The starting design is a 113-residue nanobody modelled against a bacterial 2-deoxy-D-gluconate 3-dehydrogenase. Every structure here is computed, and each effect on binding is a judgment drawn from how a prediction model rates the interface, with nothing measured.

The target sequence: MAEFGHIDILVNNAGLIRREDALAFSEKDWDDVMNLNIKSVFFMSQAAAKHFIAQGSGGKIINIASMLSFQGGIRVPSYTASKSAVMGVTRLLANEWAKHNINVNAIAPGYMGDQQYPAAARRRAA

The starting nanobody: DVQLVESGGGLVQPGGSLRLSCAASESRIIFLSSAWYRQGPGEQRELVAVILYSGTTKYADSVKGRFTISRDNAKNMVYLLMSNLRPEDTAVYYCNRAGVEPWGQGTQVTVSS

A model of the two together, with the target as the first chain:
Amino acid sequence: MAEFGHIDILVNNAGLIRREDALAFSEKDWDDVMNLNIKSVFFMSQAAAKHFIAQGSGGKIINIASMLSFQGGIRVPSYTASKSAVMGVTRLLANEWAKHNINVNAIAPGYMGDQQYPAAARRRAA
Amino acid sequence: DVQLVESGGGLVQPGGSLRLSCAASESRIIFLSSAWYRQGPGEQRELVAVILYSGTTKYADSVKGRFTISRDNAKNMVYLLMSNLRPEDTAVYYCNRAGVEPWGQGTQVTVSS
């Protein structure tokens, strides 16, 4: 973080997807997705928040969620779980870090302009 | 908002090398993840390489050992060093901060004999 200098905004834009029937989904694919899409989001947010506090200027964290955070999907159990967890972490950190003037919000780009993933098509993952 | 600008593409012979660069228009915004994607003629856009803030990298199987993603945090720049290029690497290459719209214009890489 320090090597970036002055920073105003962190975008947590992880979106790894692994596709397999839920009955056959491997622990490795599960862990890879969870580590990138949610574990990294939390700890990167923590590092950014420490940096914002040291700067004394507040900051903004924007978490990239998914429409699957609200709708679920098919053959993407770890992706769906990770993006749902992003919403919970977003709410927690928004509440806890408001006193530091750190705004934490989520957006779901698939809904606002993602032509790749209509709701019906998300059952096929890709 | 922040715009990502790709550069460094061109025409190269098989076996050649290119380094692609990705610059953000705003240096005060950082991303957890940075990635290169490519879209060949008539193909879907595919993930090529990703680098996390931690320095962890991941690659598509088709480019492992030939491509290297890197980041200069002080300049807020991301690079893709492509070596031993093959005709099937011909594509428009896009820098993206992992799933964030909009996509840039891309930079054309053409590998031809």
């Amino acid at each position: 973080m320090a090597e970036f200098g002055h920073i105003d905004i962190l975008v947590n834009n992880a979106g790894l997807i692994r596709r397999e029937d839920a009955l056959a989904f491997s622990e490795k694919d599960w862990d890879d997705v969870m580590n990138l899409n949610i574990k990294s989001v939390f700890f990167m947010s923590q590092a950014a928040a420490k940096h914002f506090i040291a700067q004394g200027s507040g900051g903004k964290i924007i978490n990239i969620a998914s429409m699957l955070s609200f709708q679920g999907g098919i053959r993407v159990p770890s992706y769906t779980a990770s993006k749902s967890a992003v919403m919970g972490v977003t709410r927690l950190l928004a509440n806890e870090w408001a006193k530091h003037n750190i705004n934490v919000n989520a957006i779901a780009p698939g809904y606002m302009g993602d032509q790749q993933y209509p709701a019906a098509a998300r059952r096929r993952a890709a | 908002d922040v715009q990502l600008v790709e550069s460094g593409g061109g025409l190269v012979q098989p076996g050649g090398s290119l380094r692609l660069s990705c610059a953000a228009s705003e240096s005060r915004i950082i991303f957890l993840s940075s990635a290169w994607y490519r879209q060949g003629p008539g193909e879907q856009r595919e993930l090529v390489a990703v680098i996390l803030y931690s320095g962890t990298t991941k690659y598509a199987d088709s480019v492992k050992g030939r491509f290297t993603i890197s980041r200069d945090n002080a300049k807020n720049m991301v690079y893709l060093l492509m070596s031993n290029l093959r005709p099937e690497d011909t594509a428009v290459y896009y820098c993206n901060r992992a799933g964030v719209e909009p996509w840039g214009q891309g930079t054309q890489v053409t590998v031809s004999s």

Residues are numbered sequentially along each chain, without an antibody numbering scheme. The nanobody lays its CDR1 loop alongside the target strand that runs from I9 to N12. Binder residues R28, I30, L32 and S33 hydrogen-bond to the target between D8 and N13, largely backbone to backbone, and R28 adds a salt bridge to D8. Binder I29 and F31 rest on the target's I9 and V11, while I30 and L32 reach toward its F4 and the helix carrying M44.

From CDR2, L52 and Y53 meet the target's helical L36 and M44. Framework residue N73 sits by target E3 and F4, and CDR3 residues R97 and A98 meet target N13. Each step mutates the working design, the best one so far, and is compared with it.

Step 1 pairs F31T with L32M in CDR1, and the variant scores below the starting design. Binder F31 lies against target V11 and N13, while L32 fits among N12, S40, V41 and M44. With a small polar threonine and a more flexible methionine in their places, the model finds no reliable pose. Either mutation could be responsible, and neither is kept.

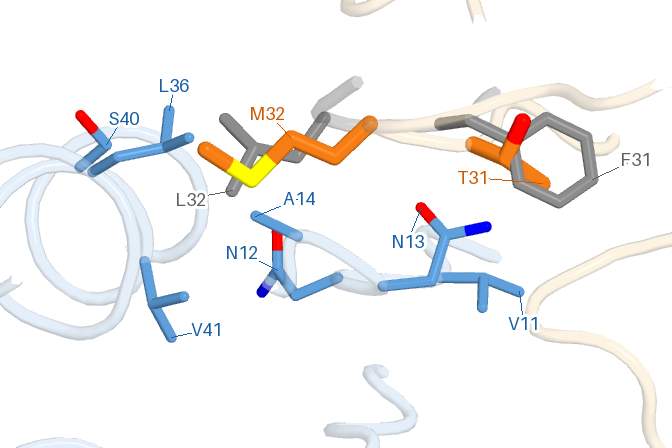
F31T and L32M near target V11, N13, S40 and V41, with old side chains in gray, new ones in orange and target residues in blue. These views use one predicted model apiece and draw its polar contacts as dashes; a bond that most other predictions lack is treated as absent in the text.

Step 2 makes S33I, also in CDR1, and the result is a better predicted binder. Serine offers only a hydrogen bond to target N13, involving the backbone. Isoleucine preserves that bond and, as the pose adjusts, settles against N13, A14 and L36. The gain plausibly comes from covering nonpolar surface that serine leaves bare. I33 joins the working design.

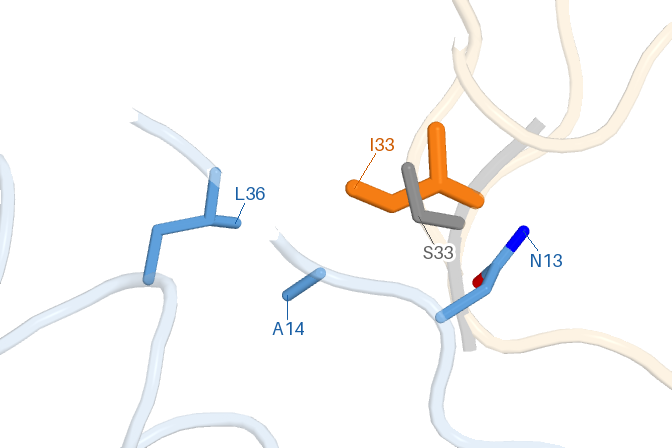
S33I beside target N13, A14 and L36.

Step 3 changes the same position again with I33P, which comes out far behind in the prediction. Isoleucine's hydrogen bond and its contacts with target A14 and L36 give way to a complex the model cannot place with confidence. Proline has no backbone NH and restricts the chain's angles, so it probably disrupts the way CDR1 meets N13. I33 stays.

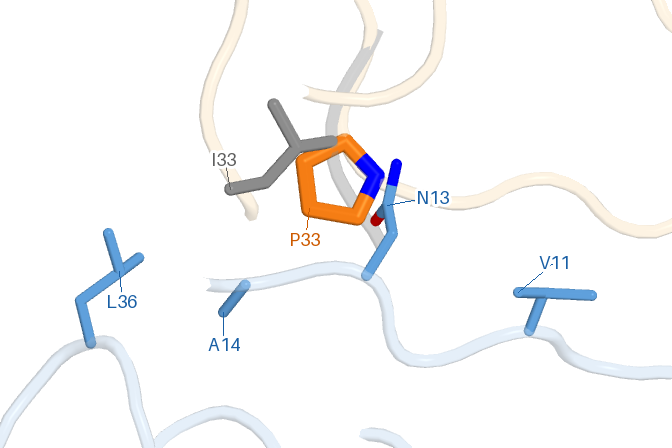
I33P laid onto the earlier design's pose, with target V11, N13, A14 and L36.

Step 4 combines R28N in CDR1 with A98L in CDR3, and scores about level with the working design. Asparagine keeps the backbone bonds to target D8 and I9 and replaces the salt bridge with a hydrogen bond to D8, but gives up contact with H6 and I7. Alanine 98 only grazes target N13, and leucine brushes a wider patch without settling on it. Binder N73 also loses its hydrogen bond to target E3. The two mutations may be neutral or may cancel, and neither is adopted.

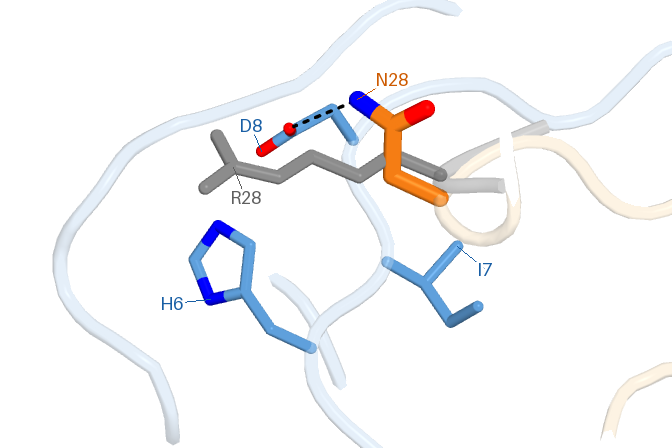
R28N next to target H6, I7 and D8.

Step 5 tries R28V alone, and predicted binding is essentially unchanged. Valine cannot form the salt bridge, yet it still touches target H6 and D8 and retains the backbone bonds to D8 and I9. This suggests that the main chain matters more here than the charge, as is common where a salt bridge is exposed to water. With no gain, R28 remains.

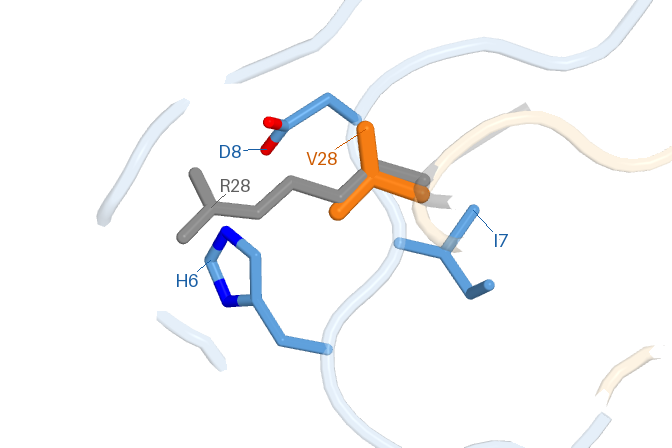
R28V with target H6, I7 and D8.

In step 6, F31I scores far below the working design. Phenylalanine spans target V11 and N13, whereas the isoleucine variant has no dependable placement. Both side chains are hydrophobic, so the difference likely lies in shape: a compact, branched group may be unable to stand in for a broad, flat ring.

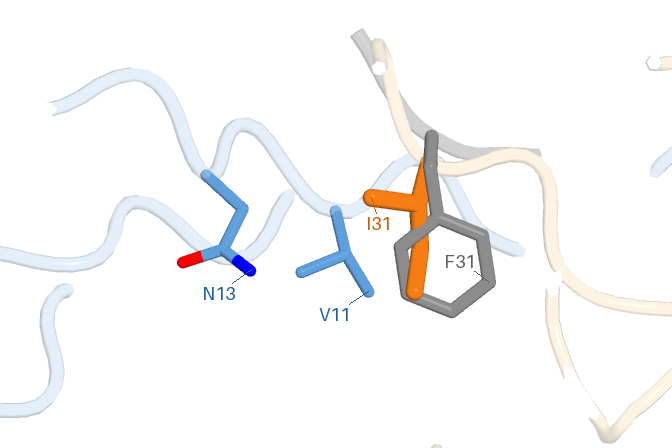
F31I beside target V11 and N13.

Step 7 introduces R28Y, giving a much poorer predicted binder. Arginine lies along target H6, I7 and D8, but with tyrosine no convincing pose emerges. Losing the charge is an unlikely explanation, since valine is tolerated. The rigid, bulky ring may instead crowd the place where the two backbones pair.

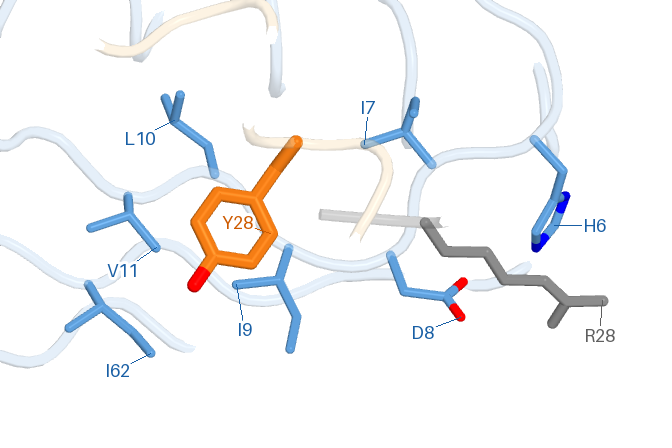
R28Y laid onto the earlier design's pose, with target H6 through V11 and I62.

Step 8 makes Y53K in CDR2 and E101Q in CDR3, and the pair falls far behind in the prediction. Tyrosine rests on target M44, while E101 has no lasting contact with the target. The variant's pose is too uncertain to read. A charged lysine beside a nonpolar methionine is the more obvious suspect, though this step cannot separate the mutations. Both are dropped.

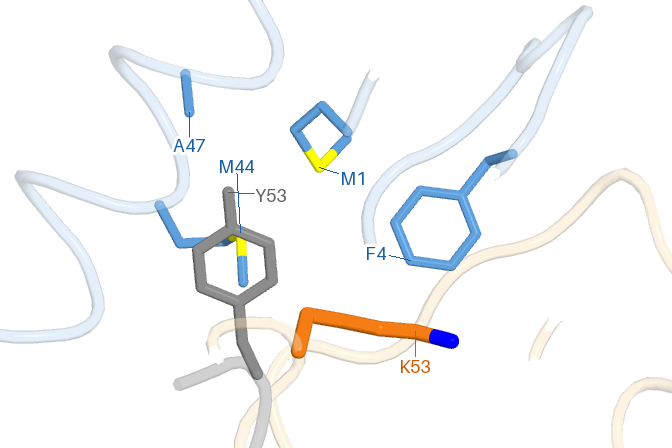
Y53K near target M1, F4, M44 and A47.

With F31G, step 9 scores far below the working design. Glycine removes the side chain that covers target V11 and N13, and the model no longer settles on a pose. It also makes the backbone more flexible, which could loosen the middle of the segment that lines up with the target strand.

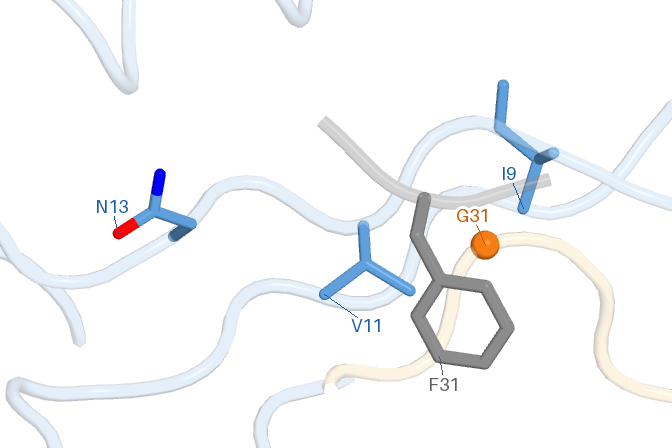
F31G alongside target I9, V11 and N13.

Step 10 makes I30T in CDR1 and yields a poorer predicted binder. Isoleucine nestles among target M1, F4, I7 and L10. Threonine keeps the backbone bonds to I9 and V11, but of that cluster it touches only L10. The pose moves, and binder N73 loses its hydrogen bond to target E3. Backbone pairing alone appears insufficient here, and a smaller, polar side chain is a weak match for the hydrophobic cluster. I30 stays.

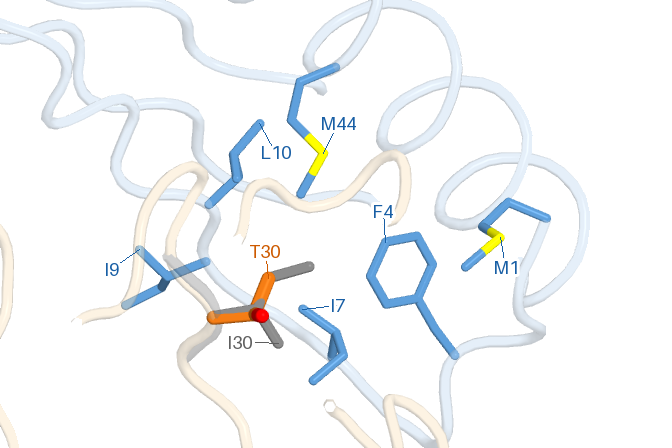
I30T among target M1, F4, I7, I9, L10 and M44.

Step 11 changes two CDR2 neighbours with L52Y and Y53I, and comes out behind in the prediction. Tyrosine 52 still meets target L36, and isoleucine 53 keeps M44 while adding F4. As the nanobody shifts, its L32 picks up target A14, but its I33 comes away from L36. Losing a contact gained in step 2 may contribute, though neither mutation can be singled out. The pair is set aside.

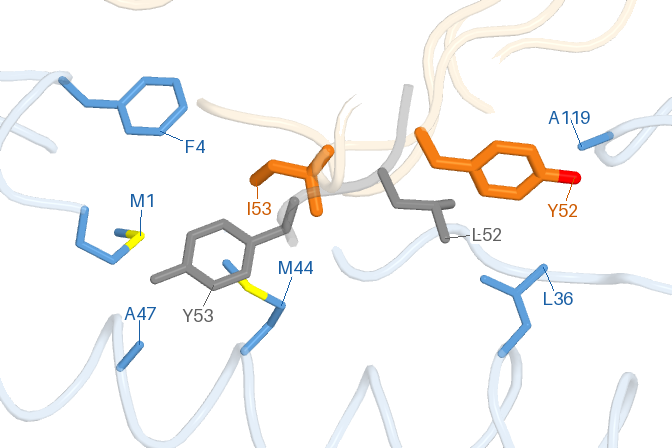
L52Y and Y53I with target residues including F4, L36 and M44.

Step 12 tests Y53R by itself, and it scores far below the working design. The tyrosine's contact with target M44 is replaced by no trustworthy pose at all. Together with the lysine variant in step 8, this suggests that a long, positively charged side chain is ill suited to the nonpolar surface around M44.

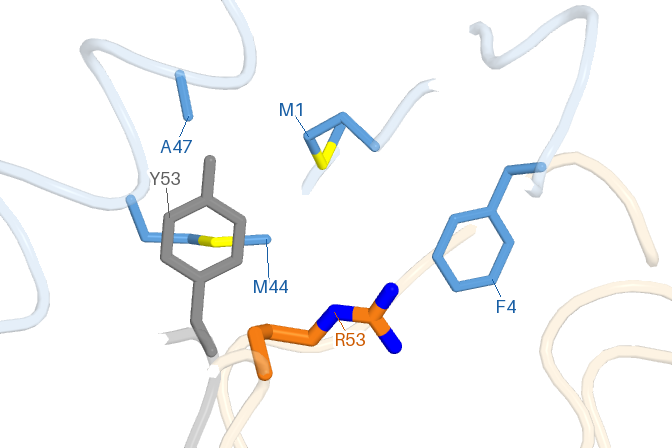
Y53R near target M1, F4, M44 and A47.

Step 13 makes L32I, and the variant is a far poorer predicted binder. Leucine hydrogen-bonds through the backbone to target V11 and N13 while reaching S40, V41 and M44 on the helix. With isoleucine, the model cannot dock the nanobody reliably. The two residues have the same atoms, but isoleucine branches closer to the backbone, which may spoil a close fit between strand and helix.

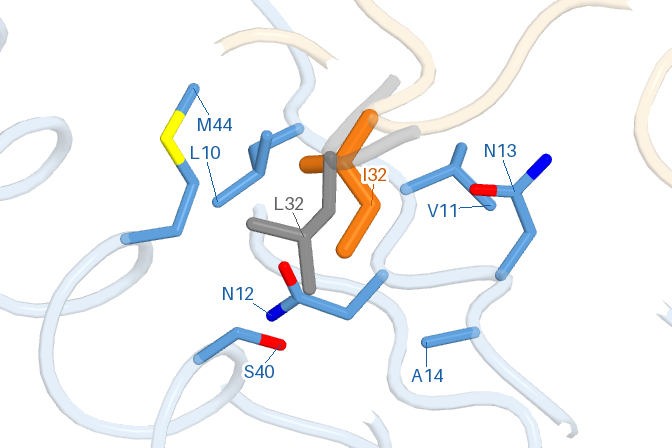
L32I among target L10 through A14, S40 and M44.

Step 14 brings A98H and E101T into CDR3, and the pair comes out ahead in the prediction. Histidine only skims target N13 and G15, where alanine skims N13, and position 101 makes no consistent contact before or after. The pose shifts, bringing binder V100 against target N13 and taking binder I30 away from target M1. The benefit may be indirect, through how CDR3 sits, and cannot be assigned to either mutation. Both enter the working design.

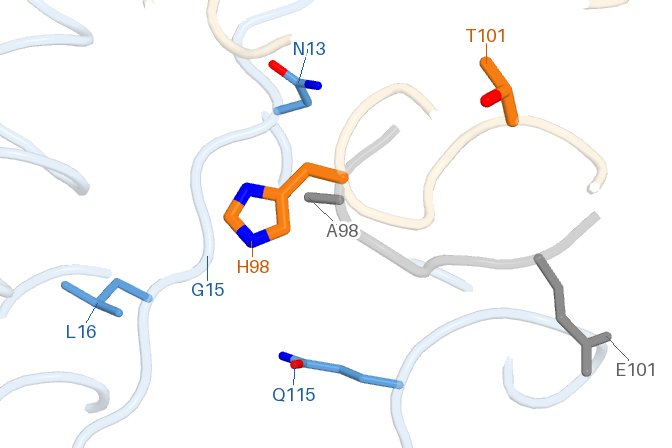
A98H and E101T with target N13, G15, L16 and Q115.

In step 15, F31L scores far below this working design. In an altered pose, leucine still touches target V11 but no longer reaches N13. That fits the other substitutions at position 31, none of which has a ring: phenylalanine seems to supply the breadth needed to cover both target residues. F31 is retained.

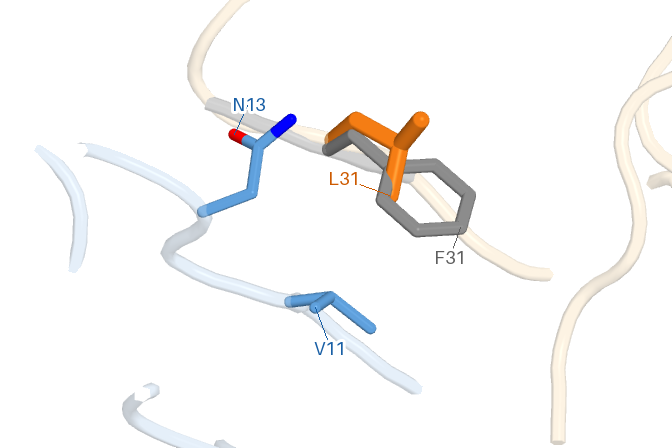
F31L beside target V11 and N13.

Step 16 makes H98L, producing a better predicted binder. Histidine lightly touches target N13 and G15, and leucine just N13. The pose shifts again, and binder I30 loses a contact with target M44, so the contacts do not explain the gain. Leucine here brought no net improvement in step 4, but that variant also carried N28 and still had E101, and the comparison was with alanine. L98 is carried forward.

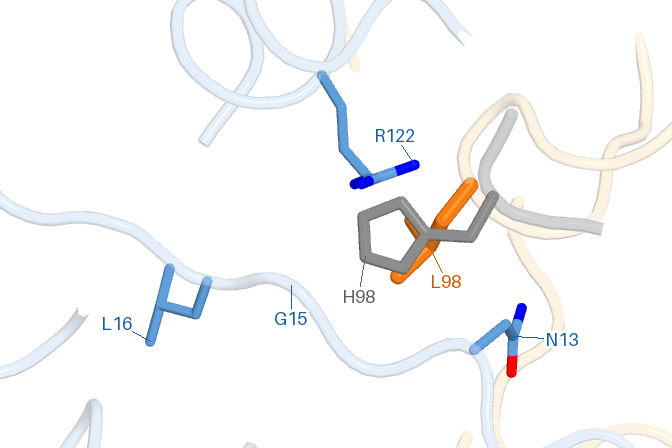
H98L near target N13, G15, L16 and R122.

Step 17 combines R28Q with L98K and comes out behind in the prediction. Glutamine holds the backbone bonds to target D8 and I9, loses the salt bridge and trades H6 for I7. Lysine, like leucine, only brushes target N13, and the pose moves. Since valine does without the salt bridge in step 5, the new charge at 98 is a reasonable suspect, but it is not tested alone. Neither mutation is kept.

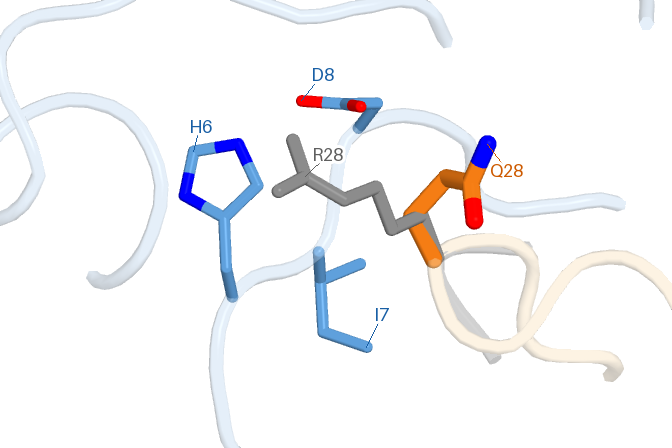
R28Q next to target H6, I7 and D8.

The best design overall is the one from step 16, which differs from the start by S33I, A98L and E101T. It scores far above the starting nanobody, although its predicted interface is only moderately confident.

Its sequence: DVQLVESGGGLVQPGGSLRLSCAASESRIIFLISAWYRQGPGEQRELVAVILYSGTTKYADSVKGRFTISRDNAKNMVYLLMSNLRPEDTAVYYCNRLGVTPWGQGTQVTVSS

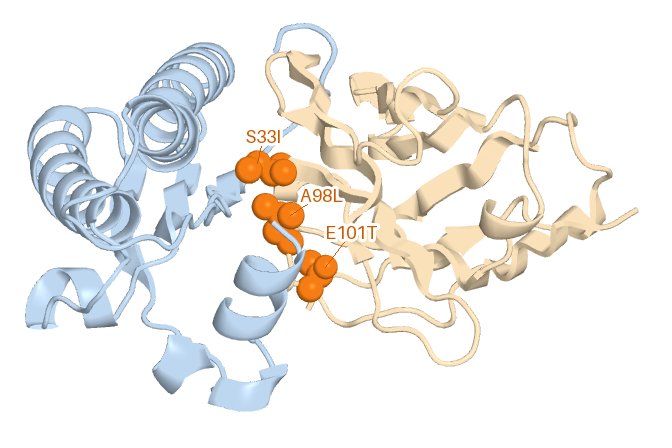
The whole final complex, with the target in pale blue, the binder in pale orange and side chains that differ from the start as orange spheres.

For this target, the predictions favor a binder whose CDR1 pairs its backbone with the stretch from D8 to N13 and supports that pairing with well-fitted hydrophobic side chains. Binder position 30 does best with isoleucine against target F4, I7 and L10. Position 31 favors phenylalanine across V11 and N13, and position 32 favors leucine against S40, V41 and M44. At 33, isoleucine covers A14 and L36 while preserving the hydrogen bond to N13.

Around that core, the favored design has L52 on target L36, Y53 on F4 and M44, and V100 on N13 and Y117. Position 28 accepts arginine or valine, so its salt bridge looks optional. In CDR3, L98 alongside T101 is favored despite little direct contact.

The predictions argue against proline at 33, a polar threonine at 30, a bulky tyrosine at 28 and positive charge at 53. They also warn against seemingly conservative swaps in the core, where leucine or isoleucine at 31, or isoleucine at 32, carries a large predicted cost.